# Minibinder variants against ribonuclease VapC

The target is bacterial ribonuclease VapC.

Target sequence: MKAYLDSSSFAKRFVEEAGSDRVERACSQASELGLSVICVPEVMSALNRRKREHTLTAVQYREAKERLLDDVRDAVIVNLTPSVIGSAIRILETSSVRAMDALHVACALEWGADLFASSDDRQLKAAKKVGLKTQRI

Starting binder: SDSDEDLRLLREIAEYFLEWVDEVDPDDDGDDDARRRLRRAIELVLDSMNPDAIEDLGSALYAFLIAQ

Backbone model:
Amino acid sequence: MKAYLDSSSFAKRFVEEAGSDRVERACSQASELGLSVICVPEVMSALNRRKREHTLTAVQYREAKERLLDDVRDAVIVNLTPSVIGSAIRILETSSVRAMDALHVACALEWGADLFASSDDRQLKAAKKVGLKTQRI
Amino acid sequence: SDSDEDLRLLREIAEYFLEWVDEVDPDDDGDDDARRRLRRAIELVLDSMNPDAIEDLGSALYAFLIAQ
């Protein structure tokens, strides 16, 4: 089963918060994990913010970053191809989502994900509209 | 297809990553050449507004991350 995670769901693998158990369950059931190339900057920004705000120690930050990069090396990284951009534009025309949200749904769609996992109701709705099965995180 | 919506999306992506790349810690022991190539790829999208440049930006981003 090919599972795609948006950035906020992926971040739950590296910082304990509500939904972390559901993310780990989804990852354990997947034979392939898909991430957009935009996912990693978004998660890195979240980790840097937590370090600045002292909700992660320097050691915790380094461990989270190491785990993040290990996952990226093992995941299928979906690039912003012309077909992804085209799909994202169509999603923006038919759904009330932000540009980055549309890119996540488009990446999952063009990759051929079996499951789109997110905690964002707007992304889940857009994903269902384009025929993706969804999992709320 | 509407080229105006294409250009708006490309600009929004490039501006997002330009802001992000400026926030990445410059004192990190990371690869300064990879950072410089990433910034150049972002600027190329903004200057050319060419859809092919956005895929090159994604490739540069992946290369930067792997060089960490």
């Amino acid at each position: 089963m090919k599972a795609y995670l948006d950035s906020s769901s992926f971040a739950k693998r590296f910082v304990e918060e509500a939904g972390s158990d559901r993310v780990e369950r989804a990852c354990s059931q997947a034979s392939e994990l898909g991430l957009s190339v935009i996912c990693v900057p978004e998660v890195m920004s979240a980790l840097n913010r937590r370090k600045r705000e002292h909700t992660l120690t320097a050691v915790q930050y380094r461990e989270a970053k190491e785990r993040l990069l290990d996952d990226v090396r093992d995941a299928v990284i979906v690039n912003l191809t012309p077909s992804v951009i085209g799909s994202a534009i169509r999603i923006l025309e038919t759904s009330s989502v932000r540009a980055m949200d549309a890119l996540h749904v488009a990446c999952a769609l063009e990759w051929g994900a079996d499951l789109f996992a997110s905690s964002d109701d707007r992304q889940l709705k857009a994903a269902k509209k384009v025929g993706l099965k969804t999992q709320r995180i | 297809s509407d080229s105006d919506e294409d250009l708006r999306l490309l600009r929004e992506i490039a501006e997002y990553f330009l802001e992000w790349v400026d926030e990445v810690d410059p004192d990190d022991d990371g690869d300064d050449d990879a950072r410089r190539r990433l910034r150049r790829a972002i600027e190329l999208v903004l200057d050319s507004m060419n859809p092919d440049a956005i895929e090159d930006l994604g490739s540069a981003l992946y290369a930067f991350l792997i060089a960490q």

All structures here are predicted, and every verdict on binding is computed from them rather than measured.

## Asp52Gly + Ser59Phe + Gln68Tyr

The starting binder is the first incumbent. Its Ser59 hydrogen-bonds to target Asn79, Asp52 grazes target Pro82, and Gln68 brushes target Lys65 and Leu69.

The predicted consequence of these replacements is greatly weakened binding. Tyr68 lies against Lys65 and Leu69, but Gly52 loses contact and Phe59 cannot make serine's hydrogen bond, which may outweigh that gain.

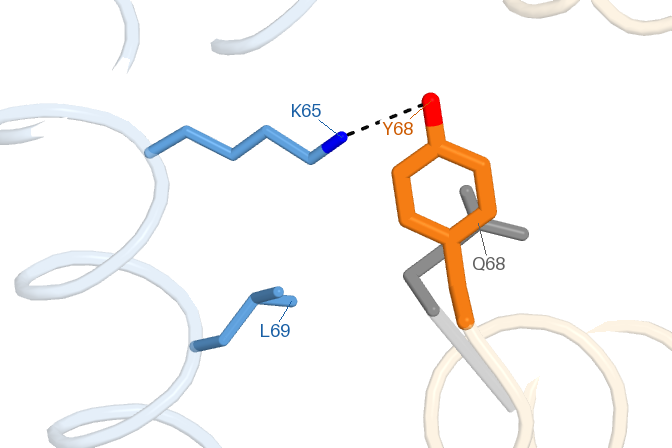
Gln68Tyr beside target Lys65 and Leu69, with the old side chain gray, the new one orange and target residues blue. Each close-up shows one of several predicted models, with close polar atoms joined by dashes; the discussion ignores those that don't recur across predictions.

## Ile54Leu + Gly58Tyr + Leu65Gln

On binder helix 3, Ile54 rests against target Leu80 and Ile85, Gly58 skims Val37 and Asn79, and Leu65 covers Val40.

This variant is likely to bind far less avidly than the incumbent, and it has no reliable modelled placement. Tyrosine may not fit where glycine sits, and glutamine is a polar partner for a nonpolar valine.

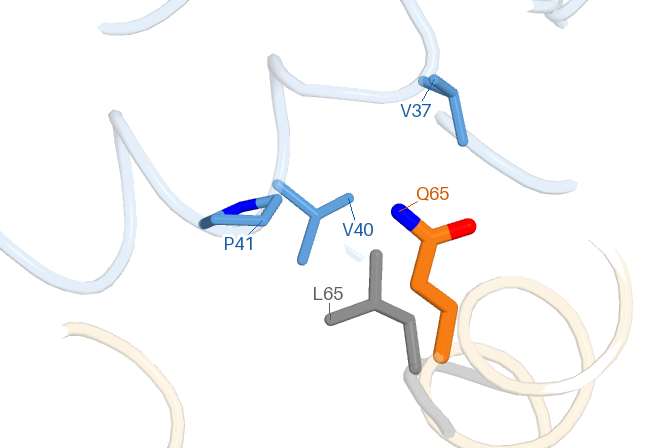
Leu65Gln with target Val37, Val40 and Pro41.

## Glu12Ile + Ser59Asn + Tyr62Phe

Binder Glu12 touches target Ala99, Ser59 bonds to Asn79, and Tyr62 leans on Ile77.

The variant looks like a much worse binder in prediction, with no dependable pose. Asparagine may be too long to reproduce serine's bond, though the other replacements could equally be responsible.

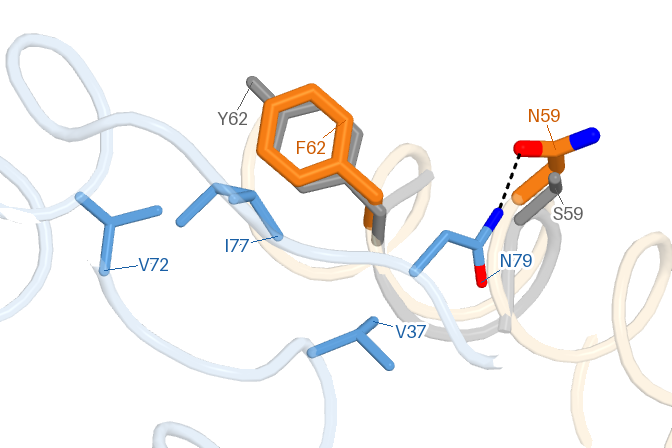
Tyr62Phe and Ser59Asn with target Val37, Val72, Ile77 and Asn79.

## Leu9Ala + Ile66Val

Binder Leu9, on helix 1, meets target Ile89 and Ala99, while Ile66 just reaches Arg73.

Relative to the incumbent, the pair makes a far poorer predicted binder whose placement is uncertain. Both replacements remove nonpolar bulk, and alanine probably leaves a gap at position 9.

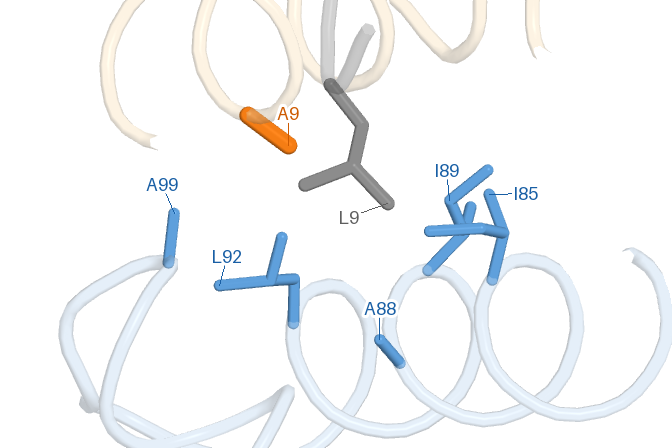
Leu9Ala with target Ile85, Ala88, Ile89, Leu92 and Ala99.

## Phe17Tyr + Glu55Pro + Leu65Ser

Binder Phe17 lies against target Ile38 and Pro41, and Leu65 against Val40. Glu55 touches target Thr81 and hydrogen-bonds through its backbone to Asn79.

Grafting these onto the incumbent sharply loosens its predicted grip, leaving no trustworthy pose. Proline may distort the backbone that engages Asn79, while the other replacements put hydroxyls at nonpolar contacts.

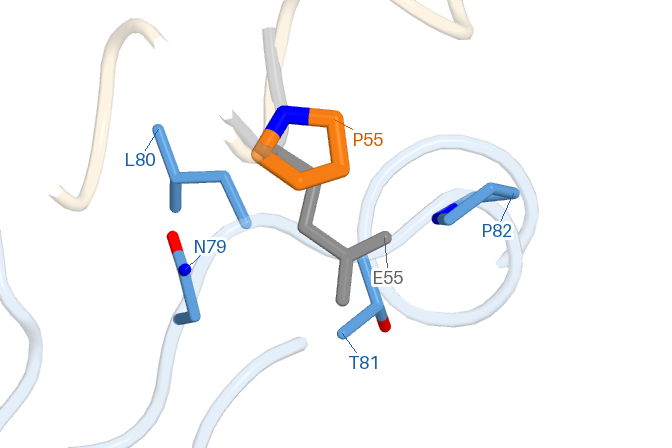
Glu55Pro with target Asn79, Leu80, Thr81 and Pro82.

## Asp6Leu + Tyr62His

Binder Asp6 sits against target Ile89, and Tyr62 against Ile77.

The predicted consequence is strengthened binding, and this variant becomes the incumbent. Both positions keep their partners. Leucine plausibly suits isoleucine better than a charged carboxylate does, but its contribution cannot be separated from histidine's.

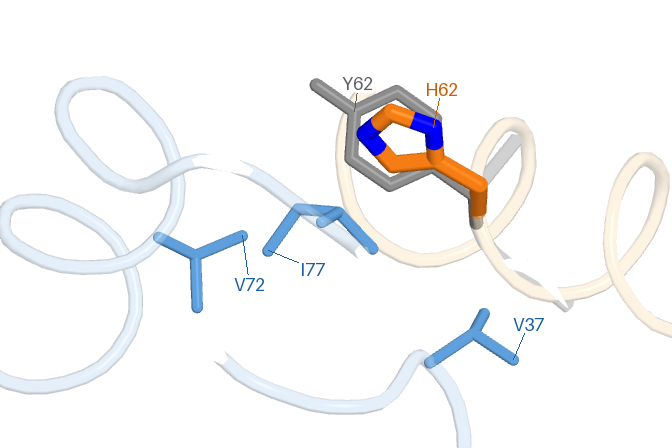
Tyr62His with target Val37, Val72 and Ile77.

## Leu6Met + Glu12His + Trp20Tyr

Binder Leu6 contacts target Ile89, and Glu12 contacts Ala99. Trp20 covers target Pro41 and Met44 and hydrogen-bonds to the Pro41 backbone.

This variant is likely to bind much less avidly than the incumbent. Met6 adds target Ile85, His12 adds Met100, and binder Tyr16 reaches Pro41. Tyr20 keeps both neighbors but loses the hydrogen bond, a possible cost in this pose.

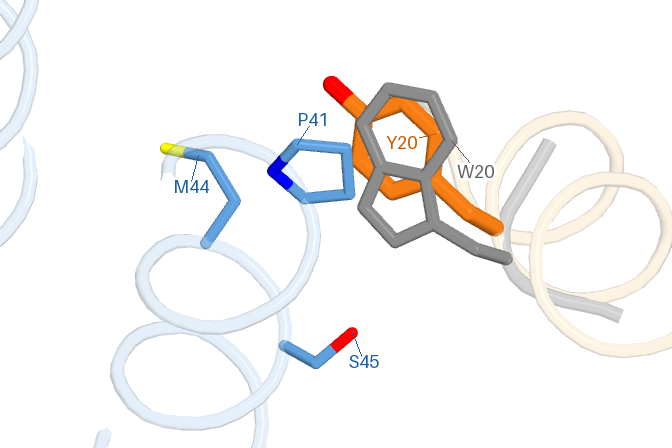
Trp20Tyr with target Pro41, Met44 and Ser45.

## Glu12Gln + Leu61Phe + Gln68Ile

Binder Glu12 meets target Ala99, Leu61 nestles against Val37 and Pro41, and Gln68 touches Leu69.

The modelled variant looks far worse than the incumbent. Gln12 moves to target Met100, which binder Ile13 also reaches; Phe61 adds Val40, and Ile68 keeps Leu69. These contacts do not explain the decline.

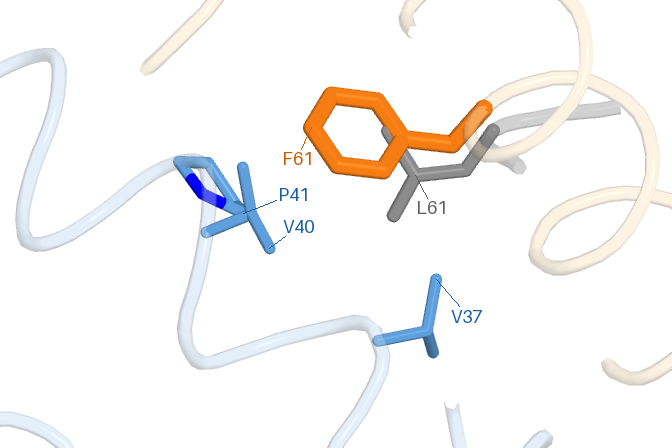
Leu61Phe with target Val37, Val40 and Pro41.

## Tyr16Asn + Leu38Val + Gly58Ala

Binder Tyr16 rests on target Glu42 and Met100, and Gly58 grazes Val37 and Asn79. Leu38, on binder helix 2, makes no lasting target contact.

Relative to the incumbent, these make a much poorer predicted binder with no settled pose. Even a methyl may crowd position 58, although the lost ring or altered binder packing could also matter.

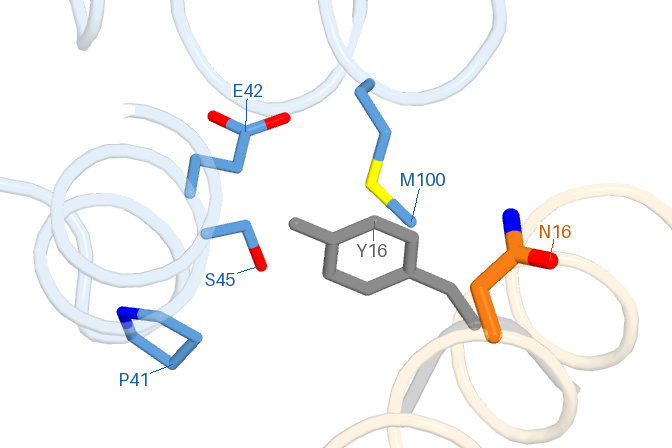
Tyr16Asn, laid onto the earlier design's pose, with target Pro41, Glu42, Ser45 and Met100.

## Glu5Lys + Trp20Tyr

Binder Glu5 brushes target Ile89 and Glu93, while Trp20 contacts Met44 and Pro41, bonding to the latter's backbone.

Grafting on this pair loosens the predicted grip. Lys5 forms a salt bridge with target Glu93, and binder Glu23 hydrogen-bonds to target Asn48. Tyr20 again lacks the backbone bond, and these exposed polar gains may not compensate.

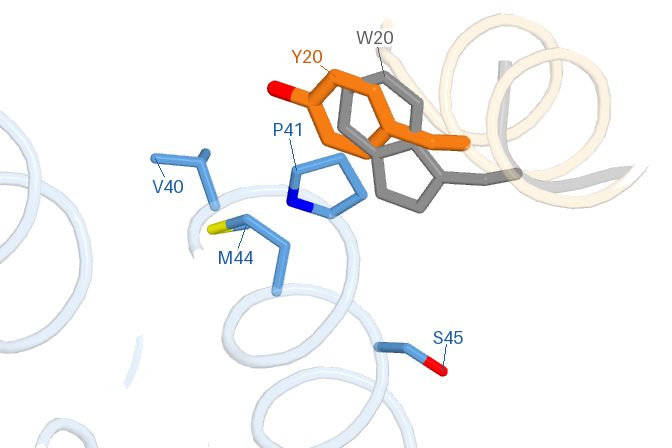
Trp20Tyr with target Val40, Pro41, Met44 and Ser45.

## Glu5Asp + Glu12Leu + Asp52Phe

Binder Glu5 skims target Ile89 and Glu93, Glu12 touches Ala99, and Asp52 just reaches Pro82.

The predicted consequence is weakened binding. Leu12 adds target Met100, and binder Phe52 and Pro51 both settle against Pro82. However, Asp5 puts negative charge near target Glu93, and repulsion may offset the packing.

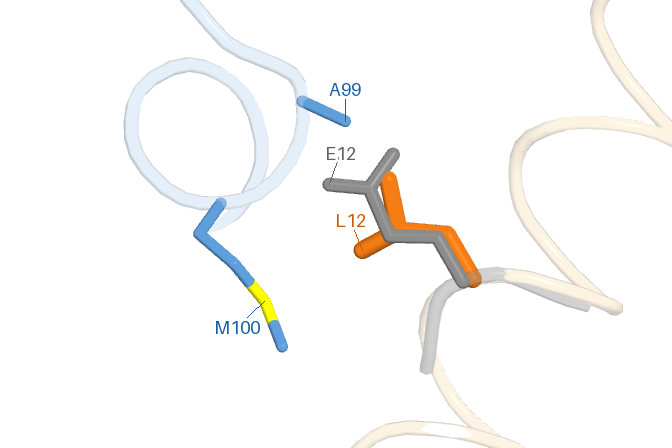
Glu12Leu with target Ala99 and Met100.

## Glu5Phe + Glu12Asp + Ser59Leu

Binder Glu5 lightly contacts target Ile89 and Glu93, Glu12 meets Ala99, and Ser59 bonds to Asn79.

This variant is likely to bind far less avidly than the incumbent. Phe5 lies against target Leu92 and Glu93, and Asp12 keeps Ala99, but Leu59 loses the hydrogen bond. Every Ser59 replacement accompanies a large decline, suggesting that its small hydroxyl side chain matters.

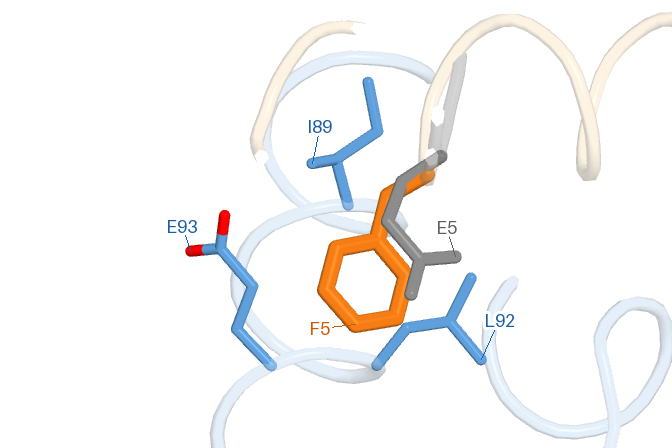
Glu5Phe with target Ile89, Leu92 and Glu93.

## Ile13Thr + Asp52Ser

Binder Ile13 spans target Leu80 and Leu103, and Asp52 grazes Pro82.

The variant looks like a worse binder in prediction. Thr13 keeps only Leu103, and Ser52 loses contact. Threonine, smaller and more polar, probably fills the space between the leucines less well.

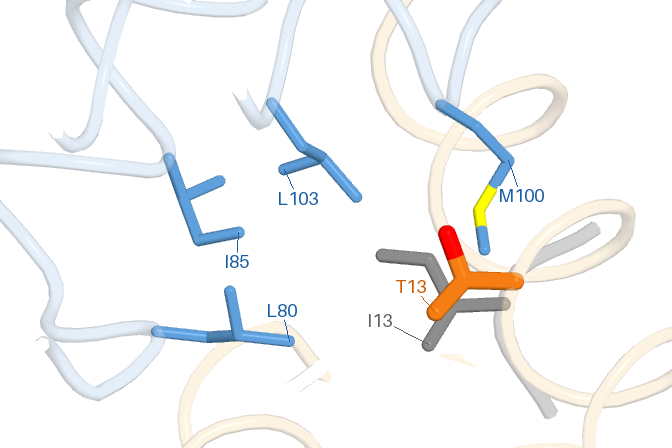
Ile13Thr with target Leu80, Ile85, Met100 and Leu103.

## Leu9Phe + Phe17Leu + Val24Thr

In the incumbent, Leu9 touches target Ile85, Phe17 contacts Ile38 and Pro41, and Val24 has no steady target partner.

These replacements make a better predicted binder, which becomes the incumbent. The pose shifts, and Phe9 sits among target Ile38, Ala99, Met100 and Leu103. Leu17 keeps only Pro41, and Thr24 stays off the interface. Binder Asp2 gains target Leu92 and Glu93, and Ser3 gains Ile89, while binder Glu12 and Ile13 lose their partners.

The ring plausibly anchors a nonpolar pocket, perhaps with room ceded by the smaller Leu17, though neither replacement is tested alone.

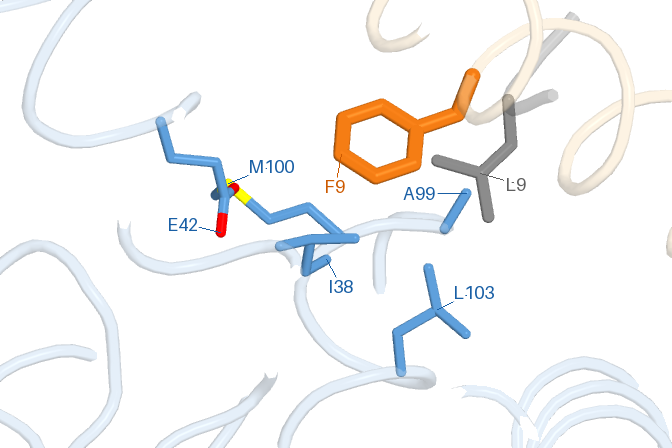
Leu9Phe, with the old binder laid onto the new pose, among target Ile38, Glu42, Ala99, Met100 and Leu103.

## Glu23Asp + Gly58Ala

Binder Glu23 has no steady target contact, and Gly58 skims target Val37 and Asn79.

Grafting these onto the incumbent greatly loosens its predicted grip, and no reliable pose emerges. Since Glu23 is off the interface, the likelier cause is alanine's methyl obstructing the close approach of helix 3.

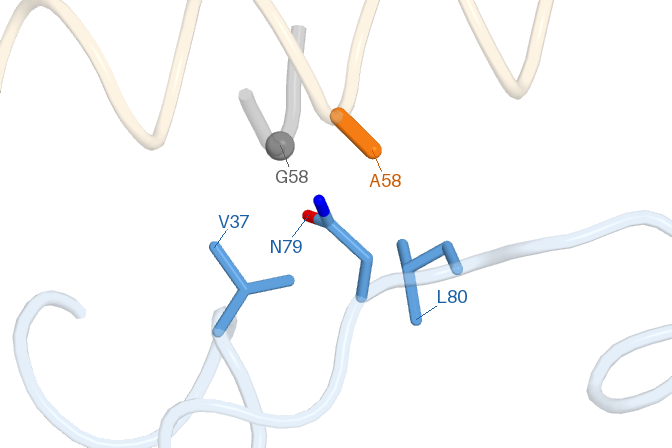
Gly58Ala with target Val37, Asn79 and Leu80.

## Phe9Leu + Gly58Ala

Binder Phe9 engages target Ile38, Ala99, Met100 and Leu103, while Gly58 lies near Val37 and Asn79.

The predicted consequence is much weaker binding, again without a dependable pose. Leucine may underfill the pocket, but every variant lacking Gly58 loses its placement, so the cost of removing the ring is unknown.

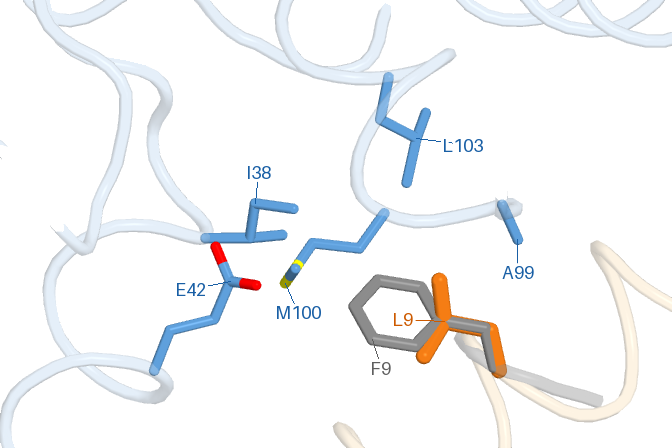
Phe9Leu, laid onto the earlier design's pose, with target Ile38, Glu42, Ala99, Met100 and Leu103.

## Glu15Gly + Pro51Ala + Ile66Val

Binder Glu15 has no lasting target partner, Pro51 rests on target Pro82, and Ile66 brushes Arg73.

This variant is likely to bind much less avidly than the incumbent. The replaced positions keep their contact patterns, but binder Ser3 loses target Ile89 and Phe9 loses Ile38. Glycine may destabilize helix 1, which carries both.

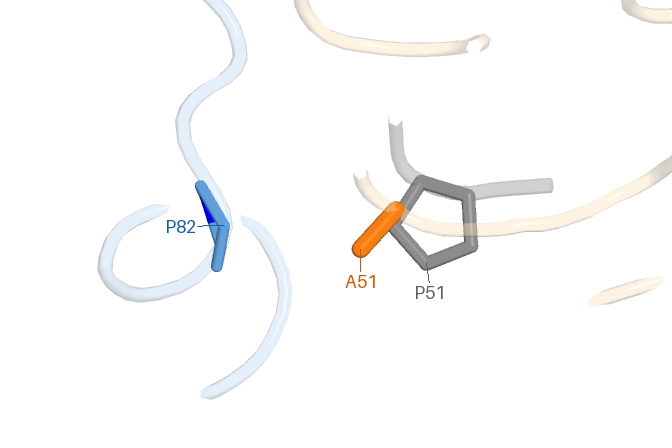
Pro51Ala with target Pro82.

## Asp2Ala + Tyr16Asp + Pro51Ala

Binder Asp2 touches target Leu92 and the like-charged Glu93. Tyr16 contacts target Pro41 and Ser45 and hydrogen-bonds to Asn48, while Pro51 rests on Pro82.

The modelled variant looks like a better binder and becomes the incumbent. Ala2 keeps both partners without the charge conflict. Asp16 leaves the interface, Ala51 only grazes Pro82, and binder Ser3 loses target Ile89. Relieved repulsion may explain a gain despite these losses.

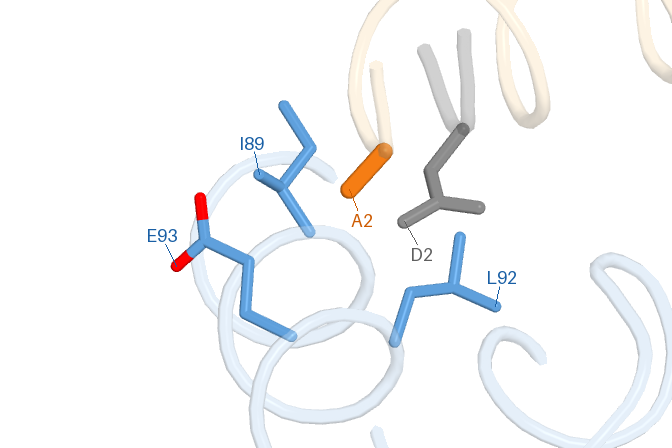
Asp2Ala with target Ile89, Leu92 and Glu93.

## Trp20Leu + Leu65Asn

Binder Trp20 covers target Pro41 and Met44, now without its backbone bond, and Leu65 lies against Val40.

Relative to the incumbent, the pair makes a roughly equivalent predicted binder and is not carried forward. The pose shifts: Leu20 meets target Pro41, Glu42 and Ser45, and Asn65 keeps Val40 while hydrogen-bonding to the Val37 backbone.

Binder Arg8 bonds to the target's Val97 backbone, Glu5 gains Glu93, and Phe9 gains Ile85. Binder Ala2 loses Leu92 and Glu93, and Leu6 loses Ile85. Gains and losses apparently balance.

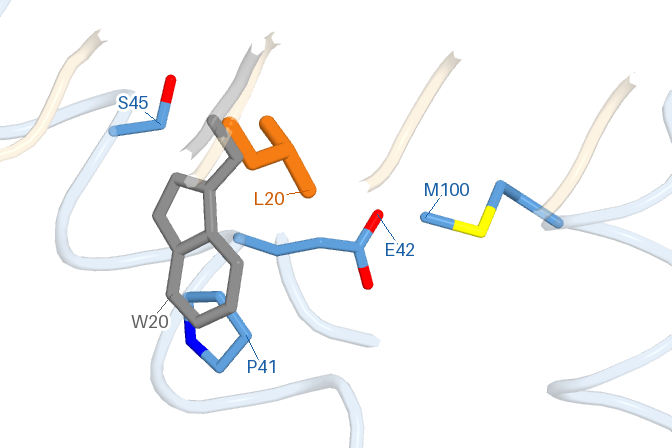
Trp20Leu, with the old binder laid onto the new pose, beside target Pro41, Glu42, Ser45 and Met100.

## The final design and what VapC wants

The best design carries Asp2Ala + Asp6Leu + Leu9Phe + Tyr16Asp + Phe17Leu + Val24Thr + Pro51Ala + Tyr62His. It is predicted to bind far better than the start, with a confidently modelled interface.

Final binder: SASDELLRFLREIAEDLLEWVDETDPDDDGDDDARRRLRRAIELVLDSMNADAIEDLGSALHAFLIAQ

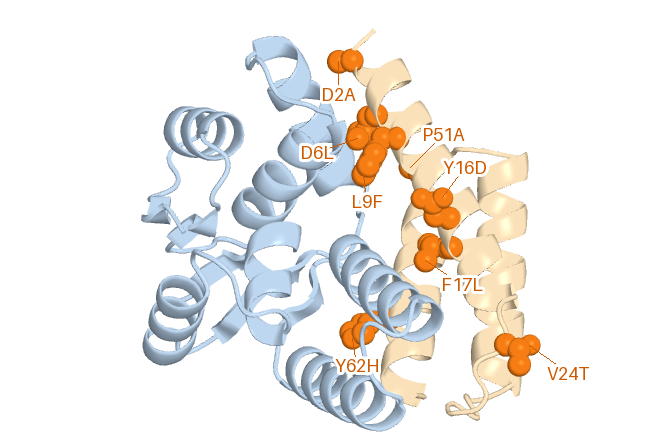
The final complex, with the target pale blue, the binder pale orange and side chains that differ from the start as orange spheres.

Although no replacement is tested alone, the predictions favor a largely nonpolar face on binder helix 1. Leu6 covers target Ile85, Ala88 and Ile89, and aromatic Phe9 sits among Ile38, Ala99, Met100 and Leu103. Leu17 and Trp20 cover target Pro41, and uncharged Ala2 suits the spot beside Glu93.

On helix 3, they favor side-chain-free Gly58 beside target Val37, with Ser59 and the Glu55 backbone bonding to Asn79. Aliphatic Ile54 meets target Leu80 and Ile85, Leu61 meets Val37 and Pro41, and the His62 ring rests on Ile77. Position 65 needs to cover target Val40, with leucine or possibly an asparagine that finds a backbone partner.

The predictions argue against any side chain at binder position 58, larger ones at 59, alanine at 9, mid-helix glycine or proline substitutions, and acidic residues close to target Glu93. Extra peripheral contacts alone do not reliably improve predicted binding.